Side-chain changes in a nanobody modelled against ribosomal subunit interface protein

The starting design was a 119-residue nanobody that sat against a largely helical face of its target, ribosomal subunit interface protein. All structures and effects on binding described here were computed, not measured, and reflect how favorable each predicted interface appeared.

Target sequence: MVFMNIEIRTDKNIHNSERLITYVRAELTQEFQRHSERITHFSVHFSDENGDKGGDKDIHCMIEARPSGLKPVAVHHKAGNIDASIHGAIEKLKRSLEHTFEKKEHPRGGQPEFIDDEV

Starting design: QVQLQESGGGLVQAGGSLRLSCAASERTRIFISMGWYRQAPGKEREFVATILMFGITFYADSVKGRFTISRDNAKNTVYLQMNSLKPEDTAVYYCAARLRTMPRTVLYWGQGTQVTVSS

Structure prediction before any mutation:
Amino acid sequence: MVFMNIEIRTDKNIHNSERLITYVRAELTQEFQRHSERITHFSVHFSDENGDKGGDKDIHCMIEARPSGLKPVAVHHKAGNIDASIHGAIEKLKRSLEHTFEKKEHPRGGQPEFIDDEV
Amino acid sequence: QVQLQESGGGLVQAGGSLRLSCAASERTRIFISMGWYRQAPGKEREFVATILMFGITFYADSVKGRFTISRDNAKNTVYLQMNSLKPEDTAVYYCAARLRTMPRTVLYWGQGTQVTVSS
């Protein structure tokens, strides 16, 4: 039996619709299903950093995952819309979890490669 | 490698309409989101609209009520109907499409199409 508890919150500046929640749940489930035996809780928070300020929207998405037996992993990503903010955060979380799980199973003697070049 | 091809840009008078299209070379997989961004000279690229696999849409406040995004999943094509165009809408419009791949979700960009709205 596979299930994931996904809590989704928004601040007052973001319309929190049933359709948005359904979409976010579906995306997290799809992206992290292969980890479901090790991660059963996710917390997602959306906020609009600019609110009523002039200029572009700045949507902040934070995701916290709680892997069994390990410290929680949290990431965040800002983008001009909800879709980009959640997917940027998801990709950051995937990288963090993959690194953590690979490191425990197959410790590597270091390619210290990345000063990285994030774009 | 996925390629996105925009079409439908051009010169139009204020108050006029244009319809942009973006076709993806991918034939078998369905994009989890497709959308449009734009970049005016001297400004950062900004979000315009996105449509998710299941038809949920998001719009920048500056285009709500004037622009309509739609998609045809069978053709992996996204459309942007732009009505009541203003000189401020002048920009290069870029198609963006997000595809779930292993191990990561990838965001693909088109080459852009110029939209010029004269007063």
């Amino acid at each position: 039996m596979v299930f994931m508890n996904i809590e989704i919150r928004t601040d007052k500046n973001i319309h929190n619709s049933e359709r948005l929640i359904t979409y976010v749940r579906a995306e997290l489930t799809q992206e992290f299903q292969r980890h479901s035996e090790r991660i059963t809780h996710f917390s997602v928070h959306f906020s609009d950093e600019n609110g009523d300020k002039g200029g572009d929207k700045d949507i902040h998405c934070m995701i916290e995952a709680r892997p069994s037996g390990l410290k929680p992993v949290a990431v965040h990503h800002k983008a001009g819309n909800i879709d980009a903010s959640i997917h940027g955060a998801i990709e950051k979380l995937k990288r963090s979890l993959e690194h953590t799980f690979e490191k425990k199973e197959h410790p590597r003697g270091g390619q210290p490669e990345f000063i990285d070049d994030e774009v | 490698q996925v390629q996105l091809q925009e079409s439908g840009g051009g010169l139009v008078q204020a108050g006029g309409s244009l319809r942009l299209s973006c076709a993806a070379s991918e034939r078998t997989r369905i994009f989890i989101s497709m959308g449009w961004y734009r970049q005016a000279p001297g400004k950062e690229r900004e979000f315009v609209a996105t449509i998710l696999m299941f038809g949920i849409t998001f719009y920048a406040d500056s285009v709500k009520g004037r622009f309509t995004i739609s998609r045809d999943n069978a053709k992996n094509t996204v459309y942007l109907q732009m009505n009541s165009l203003k000189p401020e809408d002048t920009a290069v419009y870029y198609c963006a499409a997000r595809l779930r791949t292993m191990p990561r979700t990838v965001l693909y960009w088109g080459q852009g199409t110029q939209v010029t709205v004269s007063s």

Residues are numbered sequentially along each chain, not by an antibody scheme. In the binder's CDR1, Ile32 rested on target His87 and Ser33 hydrogen-bonded to target Asp83. CDR2 covered target Arg19 and Tyr23, while the framework reached target Lys57 and Asn81. CDR3 lay along an acidic stretch of the target comprising Glu27, Glu31, Asp83 and Glu91. Each candidate was made from, and compared with, the parent sequence, meaning the best binder up to that point.

The first candidate carried Gly55→Tyr + Arg98→Tyr. Gly55 had grazed target Arg19, while Arg98 formed a salt bridge with target Asp83 and lay against His87. Predicted association was strongly disfavored relative to the parent sequence. No reliable pose emerged, possibly because the salt bridge was lost, although added bulk at position 55 could also have mattered.

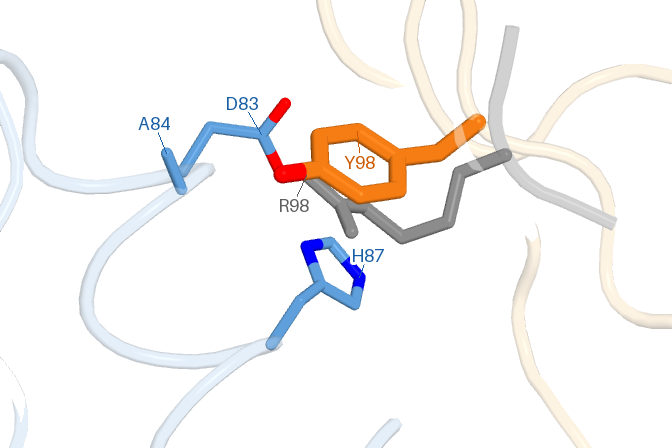
Arg98→Tyr is shown near target Asp83, Ala84 and His87, with the old side chain gray, the new one orange and target residues blue. Here and below, any dashes link polar atoms that lie close in one sampled model; the text follows the consensus of the predictions, so the two can differ.

Arg98→Ser + Arg100→Asn replaced the partner of target Asp83 along with the arginine that paired with target Glu27 and Glu31. This binder was expected to grip far more loosely than the parent sequence. It could not be placed with confidence, plausibly because short neutral side chains could not complement the acidic surface.

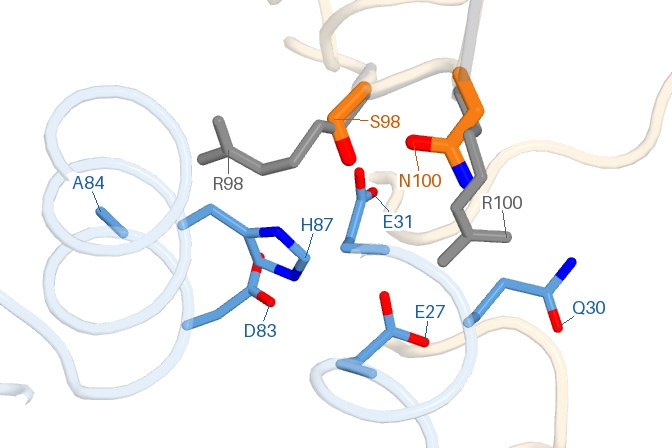
Arg98→Ser + Arg100→Asn is overlaid on the parent pose near target Glu27, Glu31, Asp83 and His87.

In Phe58→Asp + Arg104→Lys, the phenylalanine had only brushed target Leu20 and Ile82, and the arginine had pressed against the similarly charged target Arg95. Predicted affinity increased, and this candidate became the parent sequence. Asp58 formed a salt bridge with target Lys57 and a hydrogen bond to the Ile82 backbone, while Lys104 lightly touched target Glu91 and Lys94. Binder Ile32, Met53 and Phe54 gained packing on target Glu27, Tyr23 and Thr22, respectively. Both the new charge pair and reduced repulsion may have contributed.

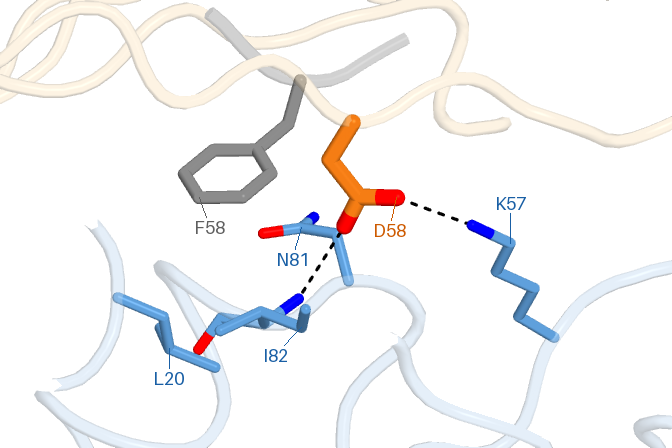
Phe58→Asp is shown with target Leu20, Lys57, Asn81 and Ile82.

Arg100→Ser shortened the side chain that bridged target Glu27 and Glu31 and leaned on Gln30. Modelled association was disfavored relative to the parent sequence. Serine kept only a marginal contact with Gln30, suggesting that arginine's charge and reach had been useful.

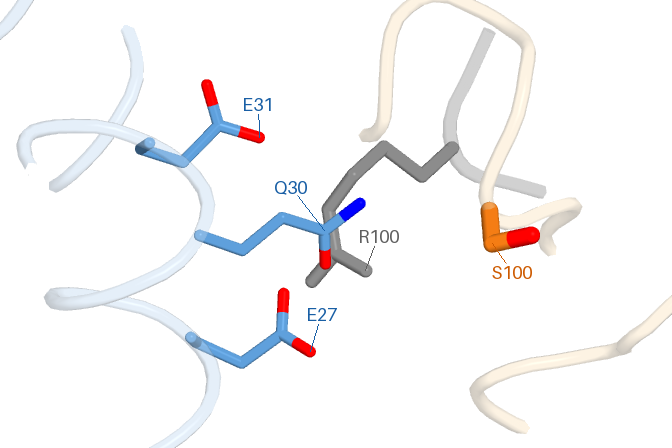
Arg100→Ser is shown with target Glu27, Gln30 and Glu31.

Thr50→Arg + Met53→Leu altered a threonine in light contact with target Asn81 and Asp83 and a methionine resting on target Tyr23. The predicted grip was much looser than that of the parent sequence. With no dependable pose, the cause remained unclear, though arginine may have been too large for position 50.

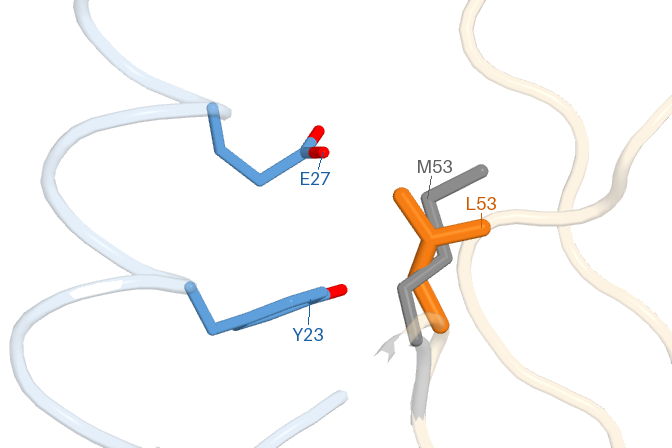
Met53→Leu is overlaid on the parent pose near target Tyr23 and Glu27.

Arg98→Ile changed only the residue that engaged target Asp83 and His87. Computed affinity fell sharply from that of the parent sequence, and no convincing pose was found. This single change suggested that hydrophobic bulk could not stand in for arginine's pairing with Asp83.

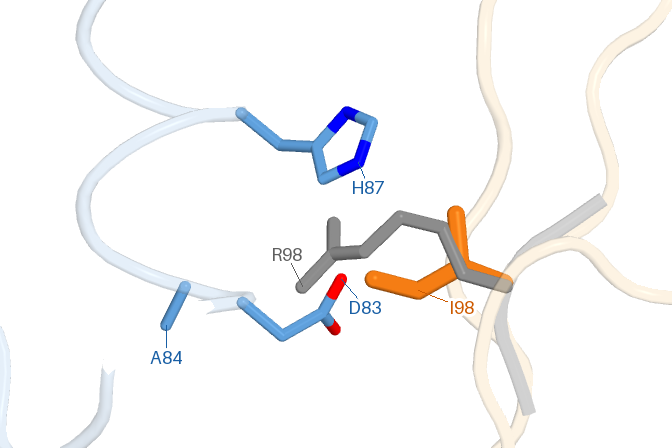
Arg98→Ile is overlaid on the parent pose near target Asp83, Ala84 and His87.

Ile32→Asn + Thr50→Glu replaced the isoleucine lying against target Glu27 and His87 and the threonine beside target Asp83. Predicted association was heavily disfavored relative to the parent sequence. The binder's placement was uncertain, and either lost nonpolar packing or a negative charge next to Asp83 could have been responsible.

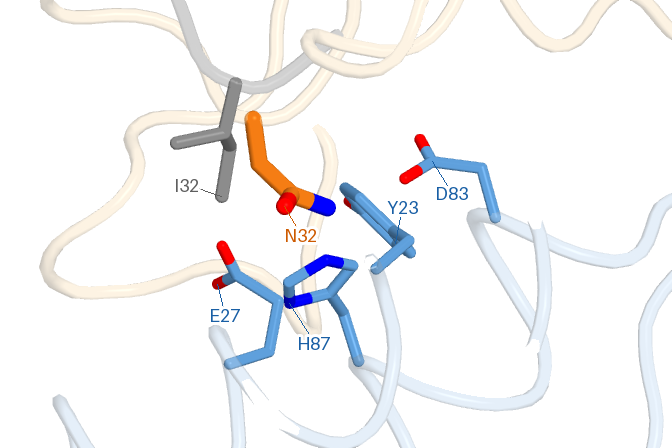
Ile32→Asn is overlaid on the parent pose near target Tyr23, Glu27, Asp83 and His87.

Thr50→Arg + Ile56→Tyr enlarged both the threonine near target Asn81 and Asp83 and the isoleucine nestled against target Arg19, Leu20 and Tyr23. The binder was expected to hold far more weakly than the parent sequence. It had no well-defined pose, perhaps because of crowding at either site.

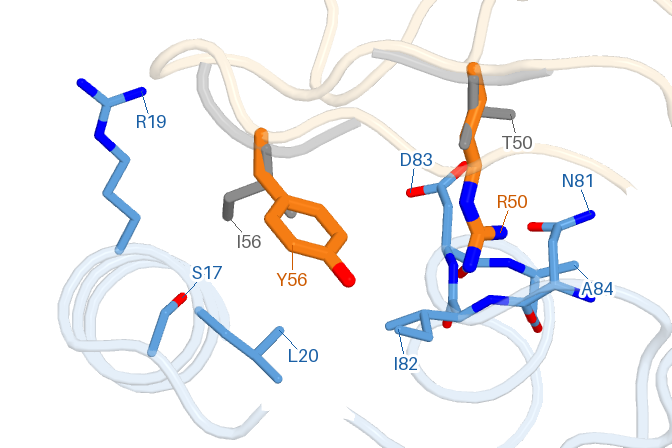
Thr50→Arg + Ile56→Tyr is overlaid on the parent pose near target Arg19, Leu20, Asn81 and Asp83.

In Ser33→Asp + Tyr59→Leu, the serine had hydrogen-bonded to target Asp83, and the tyrosine had made a backbone hydrogen bond with target Lys57. Predicted affinity dropped far below that of the parent sequence, without a reliable pose. Repulsion between binder Asp33 and target Asp83 was a plausible cause, but that change was not tested alone.

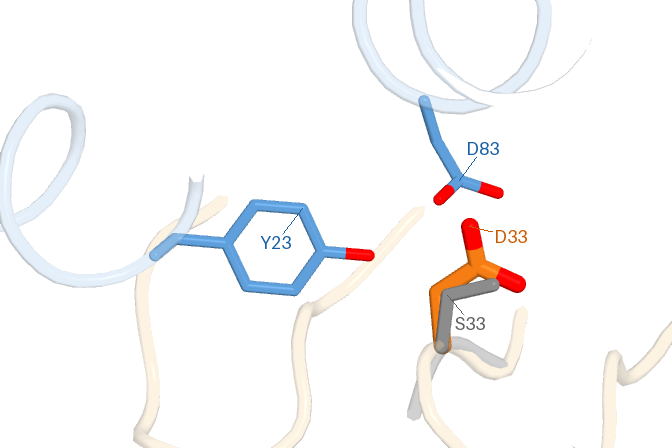
Ser33→Asp is overlaid on the parent pose near target Tyr23 and Asp83.

Thr50→Gln + Phe54→Leu exchanged the threonine bordering target Asp83 and a ring that covered target Thr22, Tyr23 and Ala26. Computed association was much less favorable than for the parent sequence. No trustworthy pose resulted; leucine may have covered the helix less fully, or glutamine may have fitted poorly.

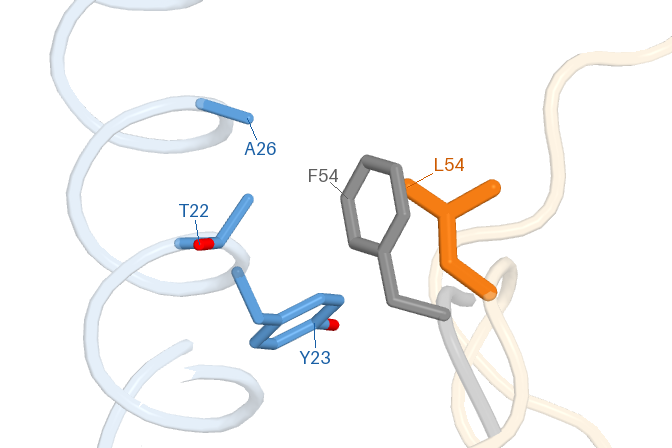
Phe54→Leu is overlaid on the parent pose near target Thr22, Tyr23 and Ala26.

Leu52→Lys + Ile56→Arg put positive charges where leucine had contacted target Tyr23 and Asp83, and isoleucine target Arg19, Leu20 and Tyr23. The modelled grip was far looser than that of the parent sequence. The binder adopted a different pose, with Lys52 against target Glu98 and salt-bridged to Glu102, and Arg56 near the positive target Arg95. The original patch around Tyr23 probably accommodated these charges poorly.

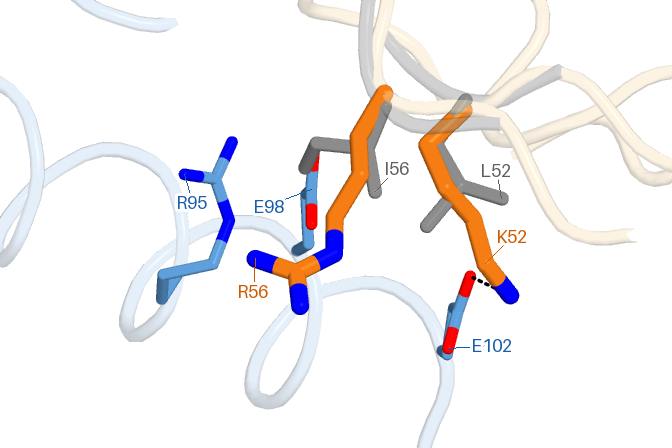
Leu52→Lys + Ile56→Arg is shown near target Arg95, Glu98 and Glu102, with the parent binder laid onto the candidate's pose.

Phe54→Leu + Asp58→His replaced the ring over target Thr22, Tyr23 and Ala26 and the aspartate linked to target Lys57 and Ile82. Predicted affinity decreased greatly against the parent sequence, and the pose was unresolved. Losing the Lys57 salt bridge may have compounded the loss of aromatic packing, though the effects could not be separated.

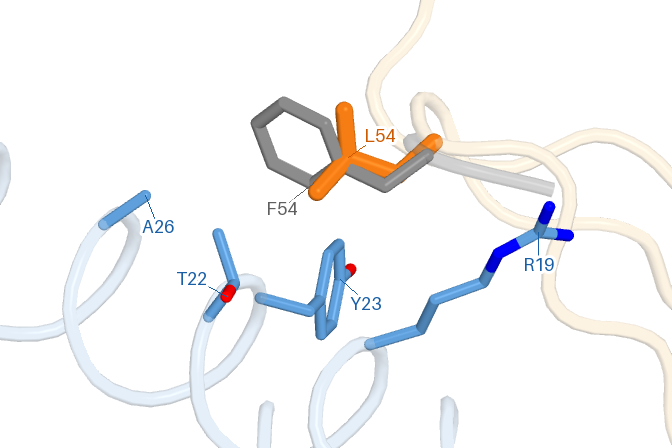
Phe54→Leu is overlaid on the parent pose near target Arg19, Thr22, Tyr23 and Ala26.

In Leu52→Phe + Thr105→Asn, the leucine had sat against target Tyr23 and Asp83, and the threonine had hydrogen-bonded to target Glu31. Modelled association was strongly disfavored relative to the parent sequence. There was no dependable structure to explain the result.

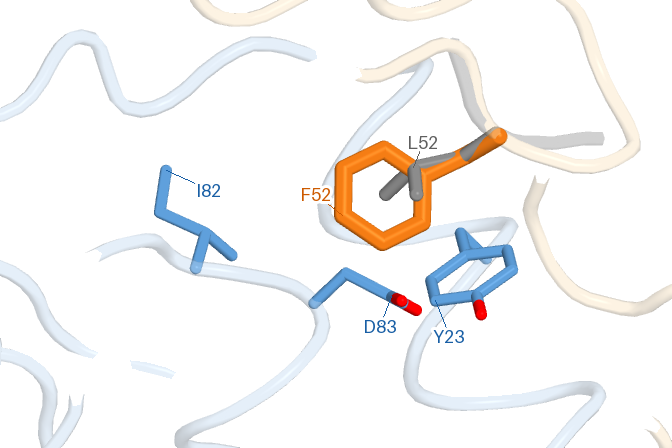
Leu52→Phe is overlaid on the parent pose near target Tyr23, Ile82 and Asp83.

Arg100→Glu reversed the charge paired with target Glu27 and Glu31. The binder was predicted to grip much more loosely than the parent sequence. Glu100 still lay against target Gln30 but now faced those glutamates, and binder Met53 lost its packing on target Tyr23. The penalty exceeded that for serine, consistent with repulsion adding to lost attraction.

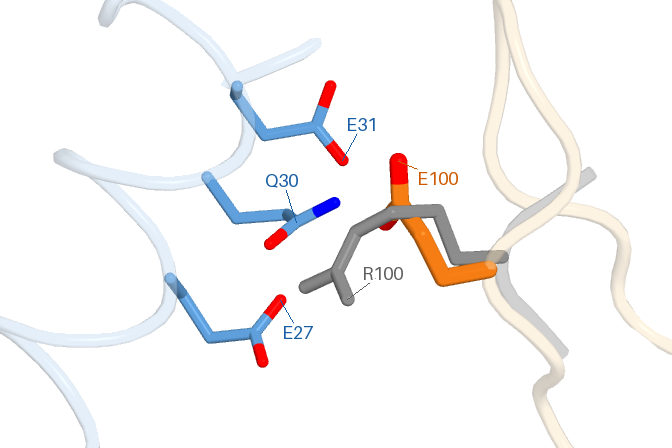
Arg100→Glu is shown with target Glu27, Gln30 and Glu31.

Met53→Asn put a smaller, polar residue where methionine had rested on target Tyr23. Computed affinity increased, making this the new parent sequence. Asn53 kept the Tyr23 contact, binder Gly55 gained a backbone hydrogen bond with target Arg19, and binder Thr50 and Asp58 settled against target Asp83 and Ile82, respectively. Closer seating of CDR2 may have outweighed the contacts lost between binder Ile32 and target Glu27, binder Tyr37 and target Asn81, and binder Arg100 and target Glu31.

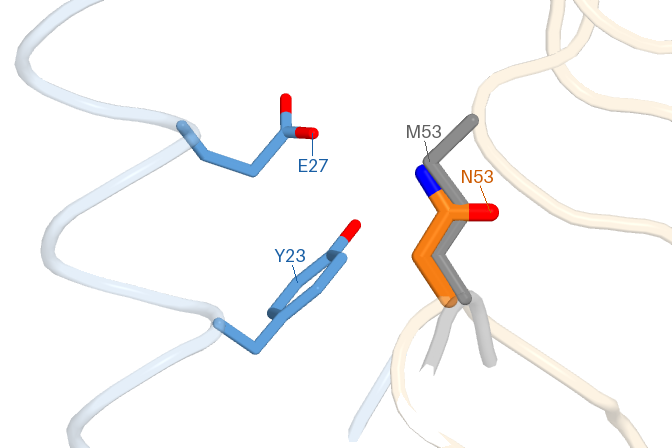
Met53→Asn is shown with target Tyr23 and Glu27.

Ile56→Leu + Lys104→Arg made conservative exchanges. Ile56 had contacted target Arg19, Leu20 and Tyr23, while Lys104 by now paired with target Glu31, touched His87 and Ile90, and made a backbone hydrogen bond with Glu91. Predicted association was favored over the parent sequence, and both changes were carried forward. Leu56 kept the same neighbors. Arg104 added a salt bridge to target Glu27 and a hydrogen bond to His87, despite lying near the positive Lys94, and binder Arg98 gained packing on target Asp83. Arginine's broad charged group may have suited this site, though leucine could share the credit.

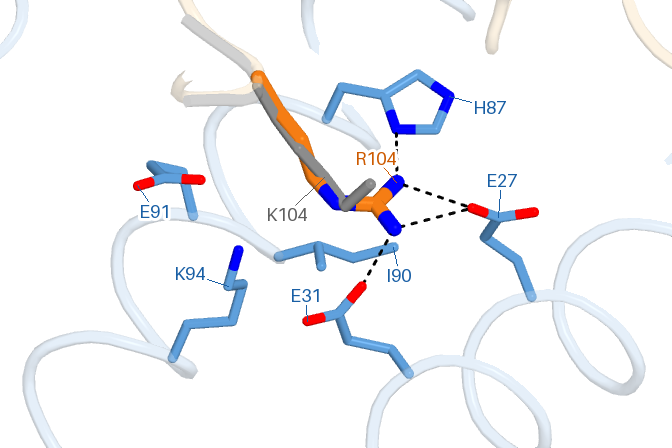
Lys104→Arg is shown with target Glu27, Glu31, His87, Ile90, Glu91 and Lys94.

Arg104→Tyr + Thr105→Ile replaced the arginine linking target Glu27, Glu31 and His87 and a threonine resting on target Glu91. The expected grip was looser than that of the parent sequence. Tyr104 only skimmed target Glu91 and Lys94, Ile105 met target Glu31, and binder Thr50 lost its hydrogen bond to target Asp83. Contacts regained by binder Tyr37 and Arg100 apparently did not make up for the missing salt bridges.

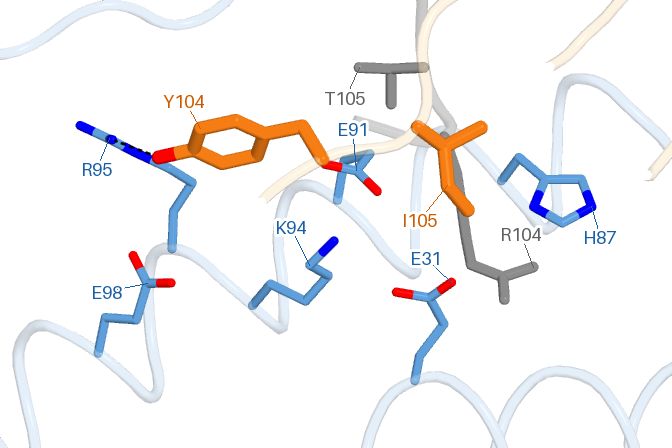
Arg104→Tyr + Thr105→Ile is shown near target Glu31, His87, Glu91 and Lys94, with the parent binder laid onto the candidate's pose.

Leu56→Glu introduced an acid where leucine had fitted against target Arg19, Leu20 and Tyr23. Predicted affinity fell steeply relative to the parent sequence, leaving no reliable pose. Despite the nearby arginine, this site seemed to call for nonpolar packing.

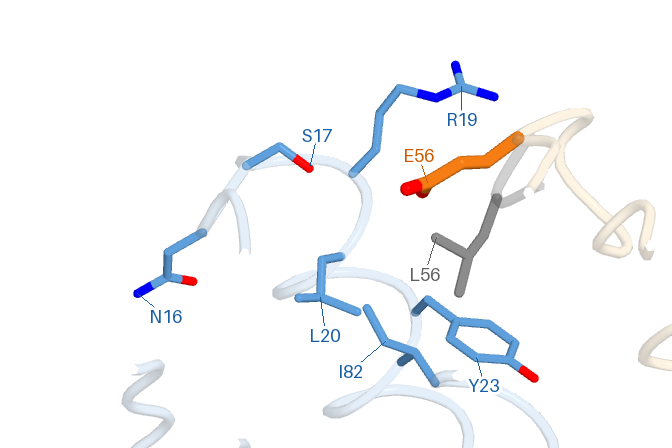
Leu56→Glu is shown with target Arg19, Leu20, Tyr23 and Ile82.

In Thr50→Ile + Arg98→Pro, the threonine had hydrogen-bonded to target Asp83, and the arginine had paired with that aspartate while lying across Ala84 and His87. Computed association was strongly disfavored relative to the parent sequence. Ile50 touched Asp83 without a hydrogen bond, and Pro98 made no lasting target contact. Binder Thr105 gained packing on target His87, but binder Ile32, Ser33 and Arg100 lost their respective links to target His87, Asp83 and Glu27. Proline may have distorted CDR3 as well as removing a charge.

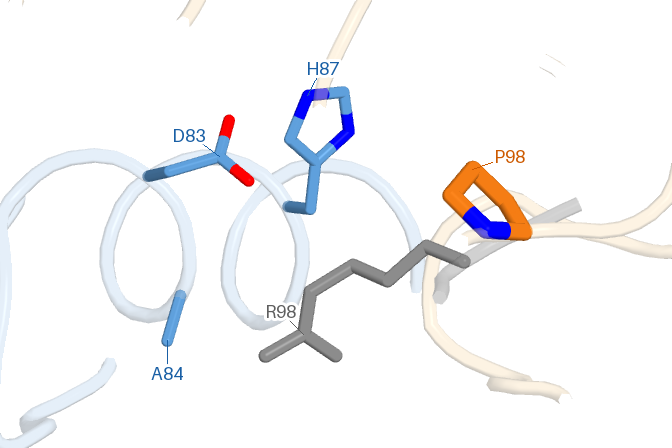
Arg98→Pro is shown with target Asp83, Ala84 and His87.

The best design overall was the Ile56→Leu + Lys104→Arg candidate, which had a confidently modelled interface and was predicted to bind far better than the starting design. It differed from the start by Met53→Asn + Ile56→Leu + Phe58→Asp, since position 104 had returned to arginine.

Best design: QVQLQESGGGLVQAGGSLRLSCAASERTRIFISMGWYRQAPGKEREFVATILNFGLTDYADSVKGRFTISRDNAKNTVYLQMNSLKPEDTAVYYCAARLRTMPRTVLYWGQGTQVTVSS

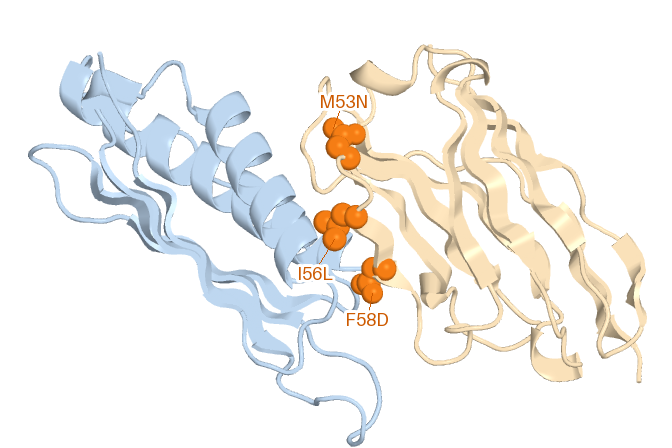
The final complex is shown with the target pale blue, the binder pale orange and side chains differing from the start as orange spheres.

Against this target, the predictions favored long, positive CDR3 side chains facing the acidic helices: binder Arg98 at target Asp83 and His87, Arg100 at target Glu27, and Arg104 among target Glu27, Glu31 and His87. Single changes supported Arg98 and Arg100 directly. In CDR2 they favored an aliphatic residue at position 56 against target Arg19, Leu20 and Tyr23, and asparagine over methionine at 53.

Combined changes gave less direct support for binder Leu52 and Phe54 around target Tyr23, Asp58 opposite target Lys57, Ile32 on target His87, and the small hydroxyl residues Ser33 and Thr50 beside target Asp83. The predictions argued against removing or reversing the positive charges at binder positions 98, 100 and 104, placing acids or large side chains at the small positions beside target Asp83, and introducing charge at binder positions 52 and 56.